The target was a bacterial PIN domain-containing protein.

Target sequence: MKFYAVIDTNVIVSALLKWNSVPGVVLQAVFNGFVVPVYNDEILNEYRNVLNRPKFGFSSELISETISQIESLGVMENALETVAEAMPDPKDIVFYSIALSHGKTAETHLVTGNVKHFPANPIVVTPRQMLDILCM

Starting binder sequence: MKFLDLLGLRLGFEQNADGTVVFKLERYKRGKATPLMSFTVEKSDSEEEIKKKVKKFYKKIVKKFGKDAVSEEFFELILKKVLKEIKED

Modelled complex:
Amino acid sequence: MKFYAVIDTNVIVSALLKWNSVPGVVLQAVFNGFVVPVYNDEILNEYRNVLNRPKFGFSSELISETISQIESLGVMENALETVAEAMPDPKDIVFYSIALSHGKTAETHLVTGNVKHFPANPIVVTPRQMLDILCM
Amino acid sequence: MKFLDLLGLRLGFEQNADGTVVFKLERYKRGKATPLMSFTVEKSDSEEEIKKKVKKFYKKIVKKFGKDAVSEEFFELILKKVLKEIKED
Repeated sequence: MKFYAVIDTNVIVSALLKWNSVPGVVLQAVFNGFVVPVYNDEILNEYRNVLNRPKFGFSSELISETISQIESLGVMENALETVAEAMPDPKDIVFYSIALSHGKTAETHLVTGNVKHFPANPIVVTPRQMLDILCM
Repeated sequence: MKFLDLLGLRLGFEQNADGTVVFKLERYKRGKATPLMSFTVEKSDSEEEIKKKVKKFYKKIVKKFGKDAVSEEFFELILKKVLKEIKED
């Protein structure tokens, strides 16, 4: 059974910083076809912008390969669902909106370590919760 | 093995029409899959035999590619999914 998920950028950062970690297992599940990543162009640009921050020390080759794998294994969702709720970081709106929009056609989660930054909705899950769902 | 090379590794399983399940490790490079390692779970294998085969396969991956190639928790996730699929058939 495949699951769809919008992946918060910080989950990808955490995975690349420590591959043998819960976020790392989530990204391994993505790369091995257990989780289908959902994105649009704005989300992919956010991945590029954040992963390129010098403080992380990621090589350009690692960043480009990571994003290329997500693109090739995932699906583009272009329709934005209207979000009435305020969020502390406006960039989080597009992640939540895309997860809601794709959720109209398939069960879709938003995977984030910052669940409190999003509306209270069962689709918003931590990396640990995502792994628990995969094992059900 | 460099961390970048690990991103091209794919660990999957596929059930055949005869009820056998093939586990395989492949390398994806330039859109092509190259088989690296595989093993087969037979329909007649017990849960304990399956656990042994999966653990042995994991040890081979670690020996060849290092401990960081596939996290242990991800491998446990795969074991659970295999056991579930075999039970459902």

Every structure and every verdict on binding described here came from computation, not from experiment.

The first variant combined F3Y, L4Y, E72D and L77F in the binder, and its predicted binding was greatly reduced. In the first helix, F3 had rested against target L16, W19 and L62, and L4 against target E61, L62 and E65. The tyrosines left that surface for target N32 and F34, and binder R10 lost its contacts. Displacement of this helix probably outweighed the gains in the third helix, where D72 hydrogen-bonded to target N20 and F77 reached target F34. The starting sequence remained the working design.

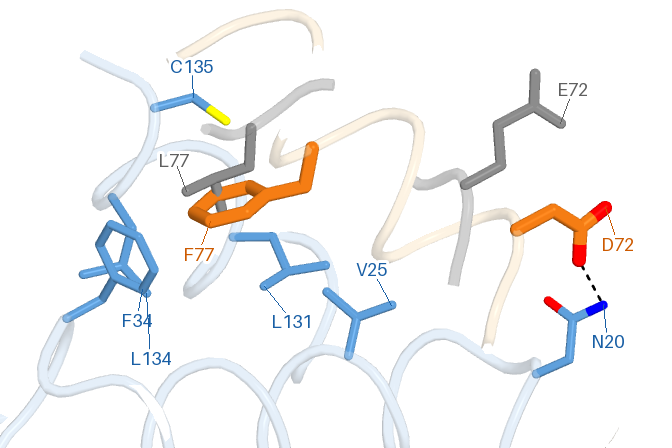
L77F and E72D near target N20, F34, L134 and C135, with old side chains in gray, new ones in orange and target residues in blue. Here and below, any dashes link polar atoms that lie close in one sampled model; the text goes by what most predictions agree on, which may be fewer bonds.

L11Q with L77N gave a far poorer predicted binder, which could not be placed reliably on the target. L11, in the first strand, had hydrogen-bonded to target N32 through its backbone, as glutamine also could in principle. L77 had covered target L134 and C135, a nonpolar patch likely to suit asparagine poorly, although the two effects were not separated.

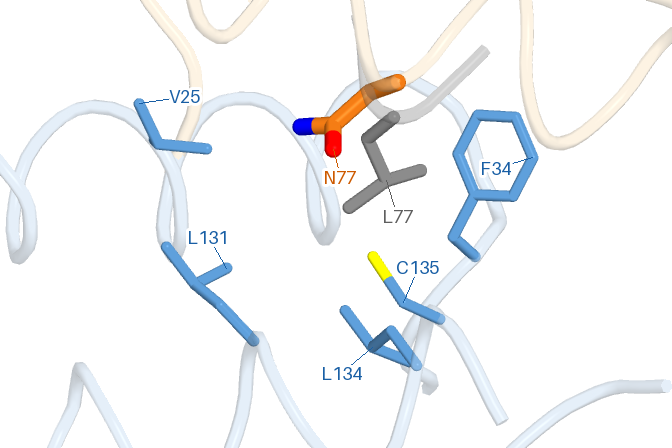
L77N, overlaid on the earlier design's pose, beside target F34, L134 and C135.

The replacements R10H and E73D were predicted to be harmful. Histidine preserved the arginine's packing on target F31 and its hydrogen bonds to the F31 backbone and target Q69. In the third helix, however, E73 had lain against target V25 and formed a salt bridge with target R128, whereas D73 only grazed V25. Aspartate, one carbon shorter, apparently could not reach the charged partner.

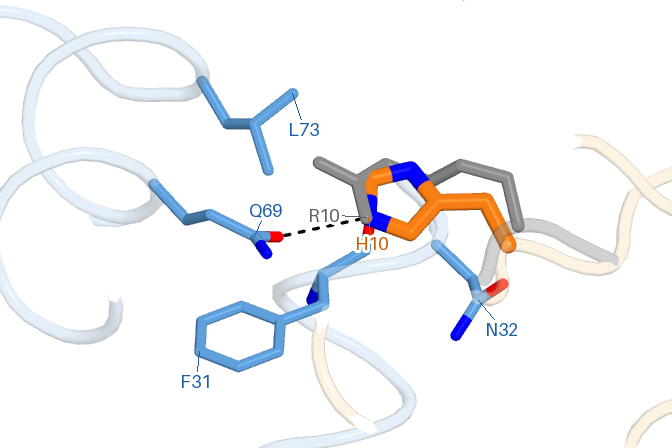
R10H with target F31, N32, Q69 and L73.

With D68W and F74W, predicted binding was sharply reduced and no dependable complex emerged. D68, in a loop, had made only marginal contact with target W19 and N20. F74, in the third helix, had sat among target V25, Q28, A29, N32 and F34. The larger indole may not have fitted that site, though the second tryptophan could also have interfered.

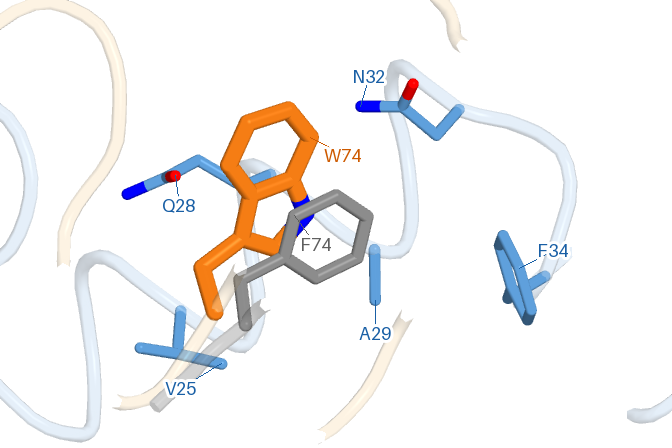
F74W among target V25, Q28, A29, N32 and F34.

A variant carrying F3I, L7F, G8Y and L9S was a poorer predicted binder. I3 lost target W19 and only brushed L16 and L62. F7 kept the leucine's contacts with target W19, F31 and L62, exchanging E65 for L16 and T66. Y8 added packing and a hydrogen bond to target E65, while S9 lost a faint contact with target N32. Looser packing at position 3 was one plausible cost.

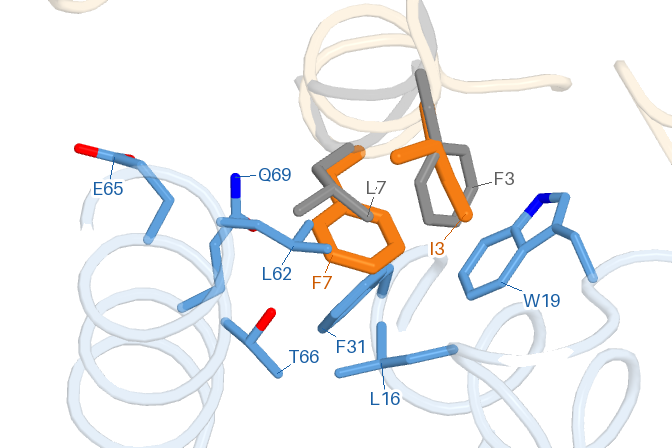
L7F and F3I near target L16, W19, F31 and L62.

R10Q and F13S left predicted binding essentially unchanged and were not adopted. Glutamine still packed against target F31 and hydrogen-bonded to its backbone, but gave up the bond to target Q69. Neither residue at position 13 touched the target consistently. A positive charge at position 10 therefore seemed dispensable when a long polar side chain maintained the link to F31.

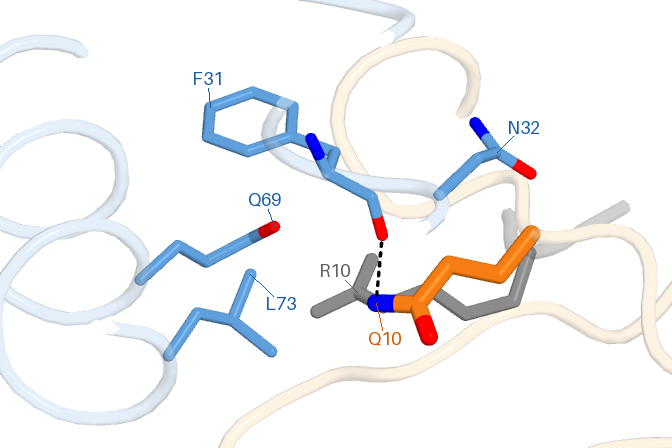
R10Q beside target F31, N32 and Q69.

Together, R10L, L11W, L77R and K81R were predicted to be very harmful, leaving the binding geometry uncertain. Leucine could not supply the side-chain hydrogen bonds of R10, and tryptophan added bulk near target N32. R77 brought a charge to the position that had covered target L134 and C135, and R81 enlarged a lysine that had lain against target F34. No single cause could be assigned.

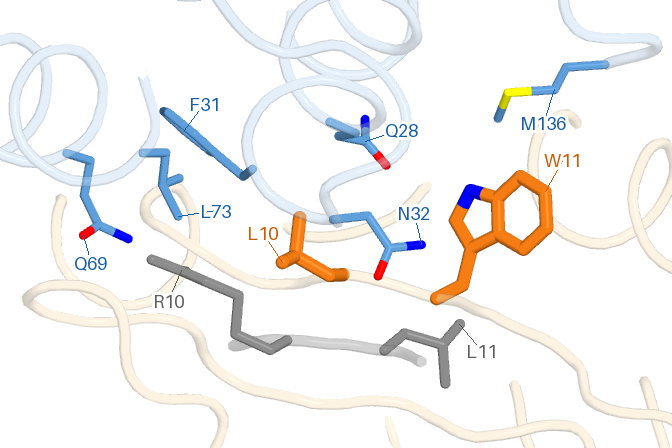
R10L and L11W near target F31, N32 and Q69.

When R10V, E73I, I78M and K84W were introduced, predicted binding was severely reduced, with no trustworthy pose. Valine and isoleucine lacked the polar groups that had engaged target F31, Q69 and R128. The other two replacements altered the residues that had packed on target F34 and hydrogen-bonded to the backbone of target M136. Removing several polar anchors at once may have been too costly.

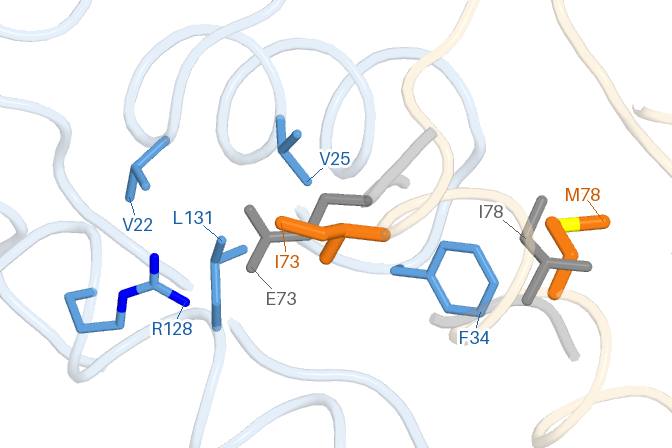
E73I and I78M near target V25, F34 and R128.

L11F, F74I, L77W and K81W yielded a poorer predicted binder. F11 added packing on target N32, and W77 spread across target A29, F34, L131, L134 and C135. Yet I74 retained only target V25 and Q28, W81 lost the lysine's bond to the target L134 backbone, and binder I78 and K84 lost their contacts. Extra bulk nearby evidently did not compensate for these losses.

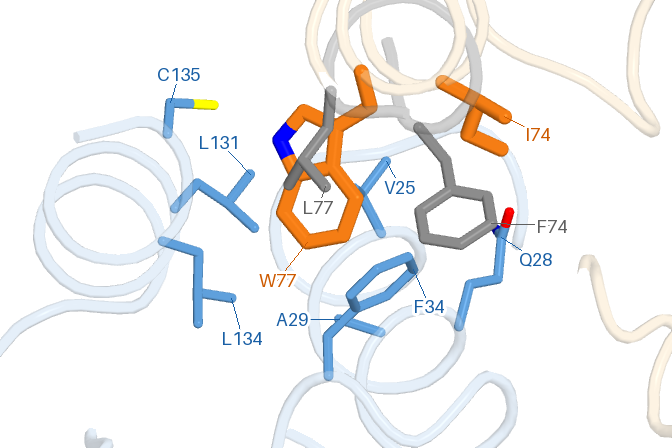
L77W and F74I with target V25, Q28, A29, F34, L134 and C135.

The pair L77F and K84D was predicted to be harmless, but offered no advantage and was set aside. F77 kept target L134 and C135 and added F34, while D84 lost the bond to the target M136 backbone. Either both effects were small or they cancelled. This tolerance suggested that L77F had not been the main problem in the first variant.

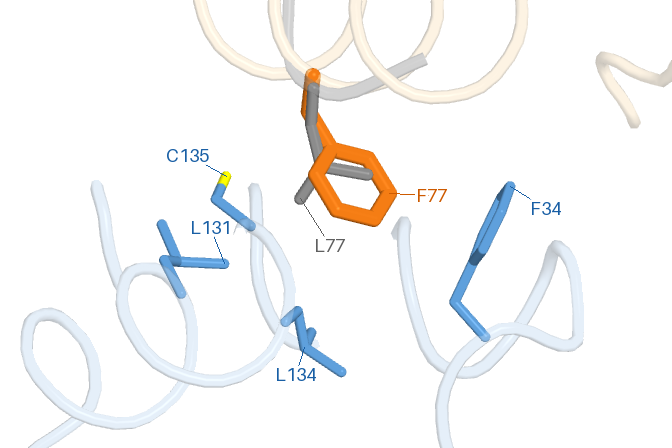
L77F against target F34, L134 and C135.

For L7W, D68F, F74E and K81L, predicted binding was greatly reduced, and the model settled on no reliable arrangement. L7 had nestled among target W19, F31, L62 and E65, where tryptophan might have been crowded. E74 replaced an extensively packed ring with a charge, which would be costly to bury. L81 could not donate the lysine's hydrogen bond, and F68 enlarged a peripheral loop residue. Their separate contributions were unresolved.

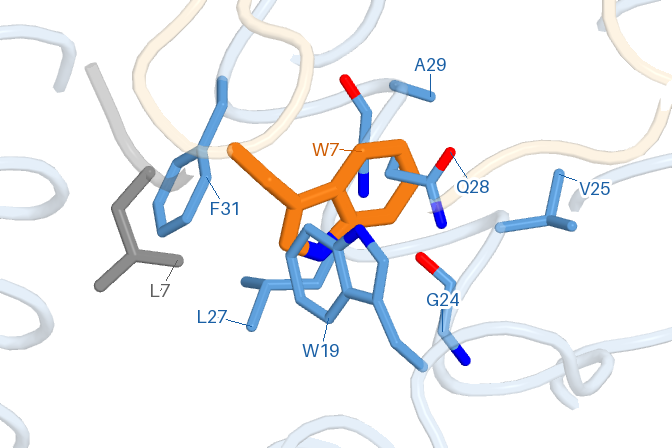
L7W, superimposed on the earlier design's pose, near target W19, Q28 and F31.

R10M, D68Y, S71T and K84G made a much poorer predicted binder, again without a credible pose. Methionine and glycine removed the hydrogen-bonding groups at positions 10 and 84, and tyrosine put a ring at position 68. In the same loop, S71 had fitted against target N20 and bonded to target Q28 through both backbone and side chain, so the branch of threonine may have crowded it.

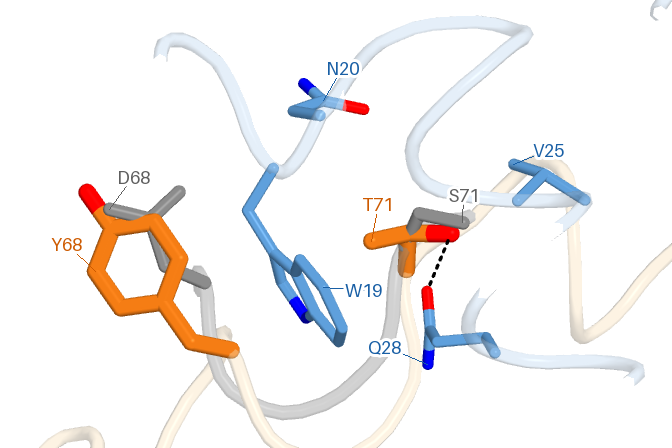
S71T and D68Y near target W19, N20 and Q28.

Combining R10Y with F74L was predicted to be strongly harmful, and the binder's placement became uncertain. A rigid tyrosine might not have reproduced the flexible arginine's bonds to target F31 and Q69. Leucine remained hydrophobic but offered less surface to the site spanning target V25 to F34. Either replacement could have been responsible.

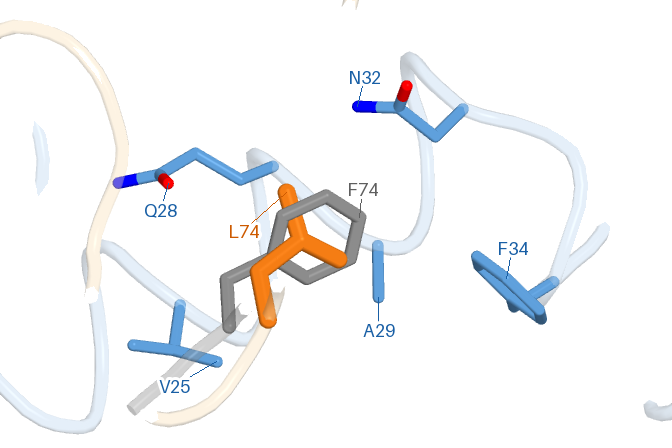
F74L among target V25, Q28, A29, N32 and F34.

With L4V and S71A, predicted binding was improved, and this variant became the working design. V4 kept the leucine's contacts with target E61, L62 and E65. A71 lost the side-chain bond to target Q28 but preserved the backbone bond and the packing on target N20. Binder K2 gained a salt bridge with target E61, and L7 reached target T66. Smaller side chains may have allowed closer seating, though neither replacement was tested alone.

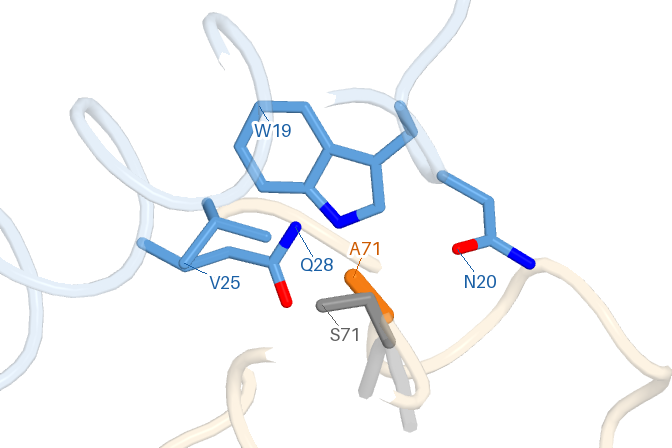
S71A beside target W19, N20, V25 and Q28.

On this new background, R10N and K84L reduced predicted binding. N10 packed only on target N32, losing F31 and Q69, and L84 no longer bonded to the target M136 backbone. Given that glutamine had been tolerated at position 10, asparagine was probably too short to maintain the link to F31.

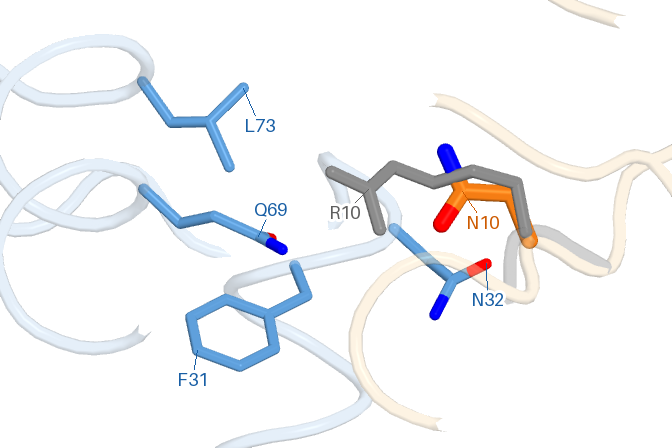
R10N with target F31, N32 and Q69.

The set L7V, A69Q, A71L and E72R produced a far poorer predicted binder with a shifted pose. V7 kept target W19, F31 and L62 but lost E65, T66 and a backbone bond to Q69. The new binder glutamine packed on target N20, while L71 lost N20 and its backbone bond to target Q28, and R72 made no lasting contact. The K2 salt bridge also disappeared. Less bulk at position 7 and more at 71 may have unseated the binder.

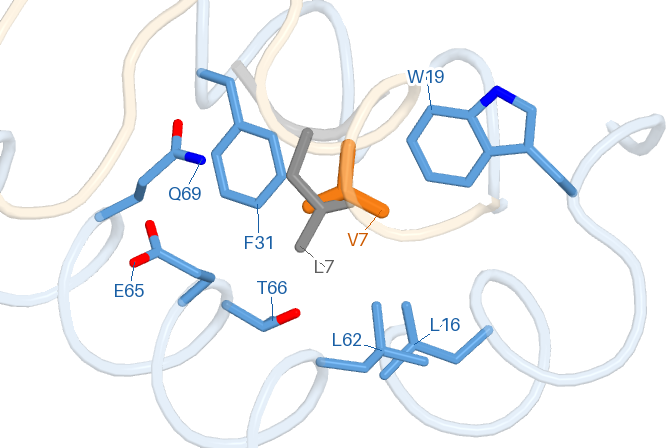
L7V near target W19, F31, L62, E65 and T66.

F3L, G8Y, R10K and V54F gave a better predicted binder, which became the working design. L3 preserved the packing on target L16, W19 and L62 that isoleucine had largely lost. Where glycine had merely skimmed target Q69, Y8 packed against target E65 and hydrogen-bonded to it. K10 packed less than arginine but kept both hydrogen bonds, and binder D68 gained one to target N20. Position 54, in the second helix, stayed off the interface. Y8 was a plausible contributor, although it had also appeared in an earlier, poorer variant.

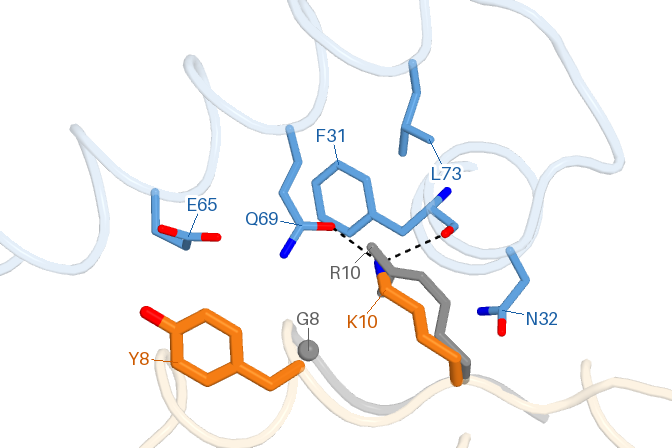
R10K and G8Y with target F31, N32, E65 and Q69.

A71S together with E73R was predicted to be harmful and was not retained. S71 kept the backbone bond to target Q28 and exchanged packing on target N20 for a hydrogen bond. R73 replaced the salt bridge to target R128 with two neighboring positive charges. Repulsion was the likeliest explanation, although restoring serine may also have undone part of the earlier gain.

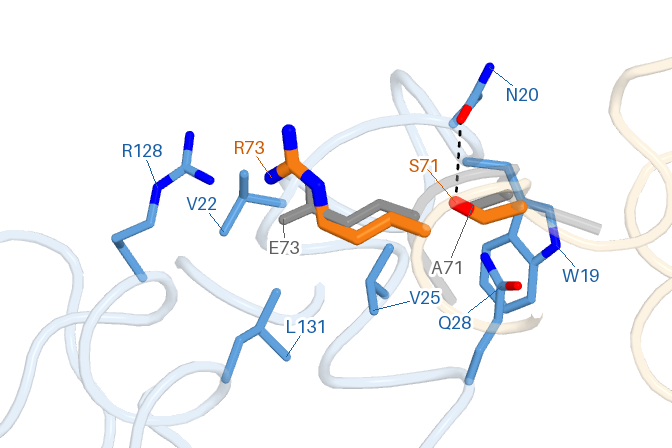
A71S and E73R near target N20, Q28 and R128.

The best design carried F3L, L4V, G8Y, R10K, V54F and S71A. It was a far better predicted binder than the starting sequence, with a confidently modelled interface.

Final binder sequence: MKLVDLLYLKLGFEQNADGTVVFKLERYKRGKATPLMSFTVEKSDSEEEIKKKFKKFYKKIVKKFGKDAVAEEFFELILKKVLKEIKED

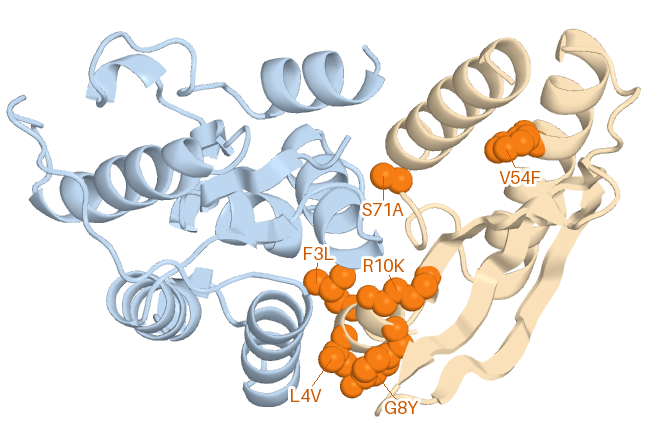
The final complex, with the target in pale blue, the binder in pale orange and side chains that differ from the start as orange spheres.

Overall, the predictions favored two hydrophobic contact areas flanked by polar anchors. In the first, leucines at binder positions 3 and 7 and valine at 4 covered the surface around target W19, F31 and L62, with Y8 engaging target E65 and K2 pairing with target E61. In the second, F74 occupied the site between target V25 and F34, supported by I78, K81 and leucine or phenylalanine at 77 over target L134 and C135. Position 10 favored a long hydrogen-bond donor (lysine, arginine or glutamine) that reached the target F31 backbone, position 71 a small residue beside target Q28, and position 73 a glutamate facing target R128.

The predictions argued against replacing F74, putting nonpolar or short residues at 10, placing polar residues at 77 or aromatic ones at 68, enlarging 71, and shortening E73 or reversing its charge. Because every variant combined replacements, these preferences remained inferences about individual positions.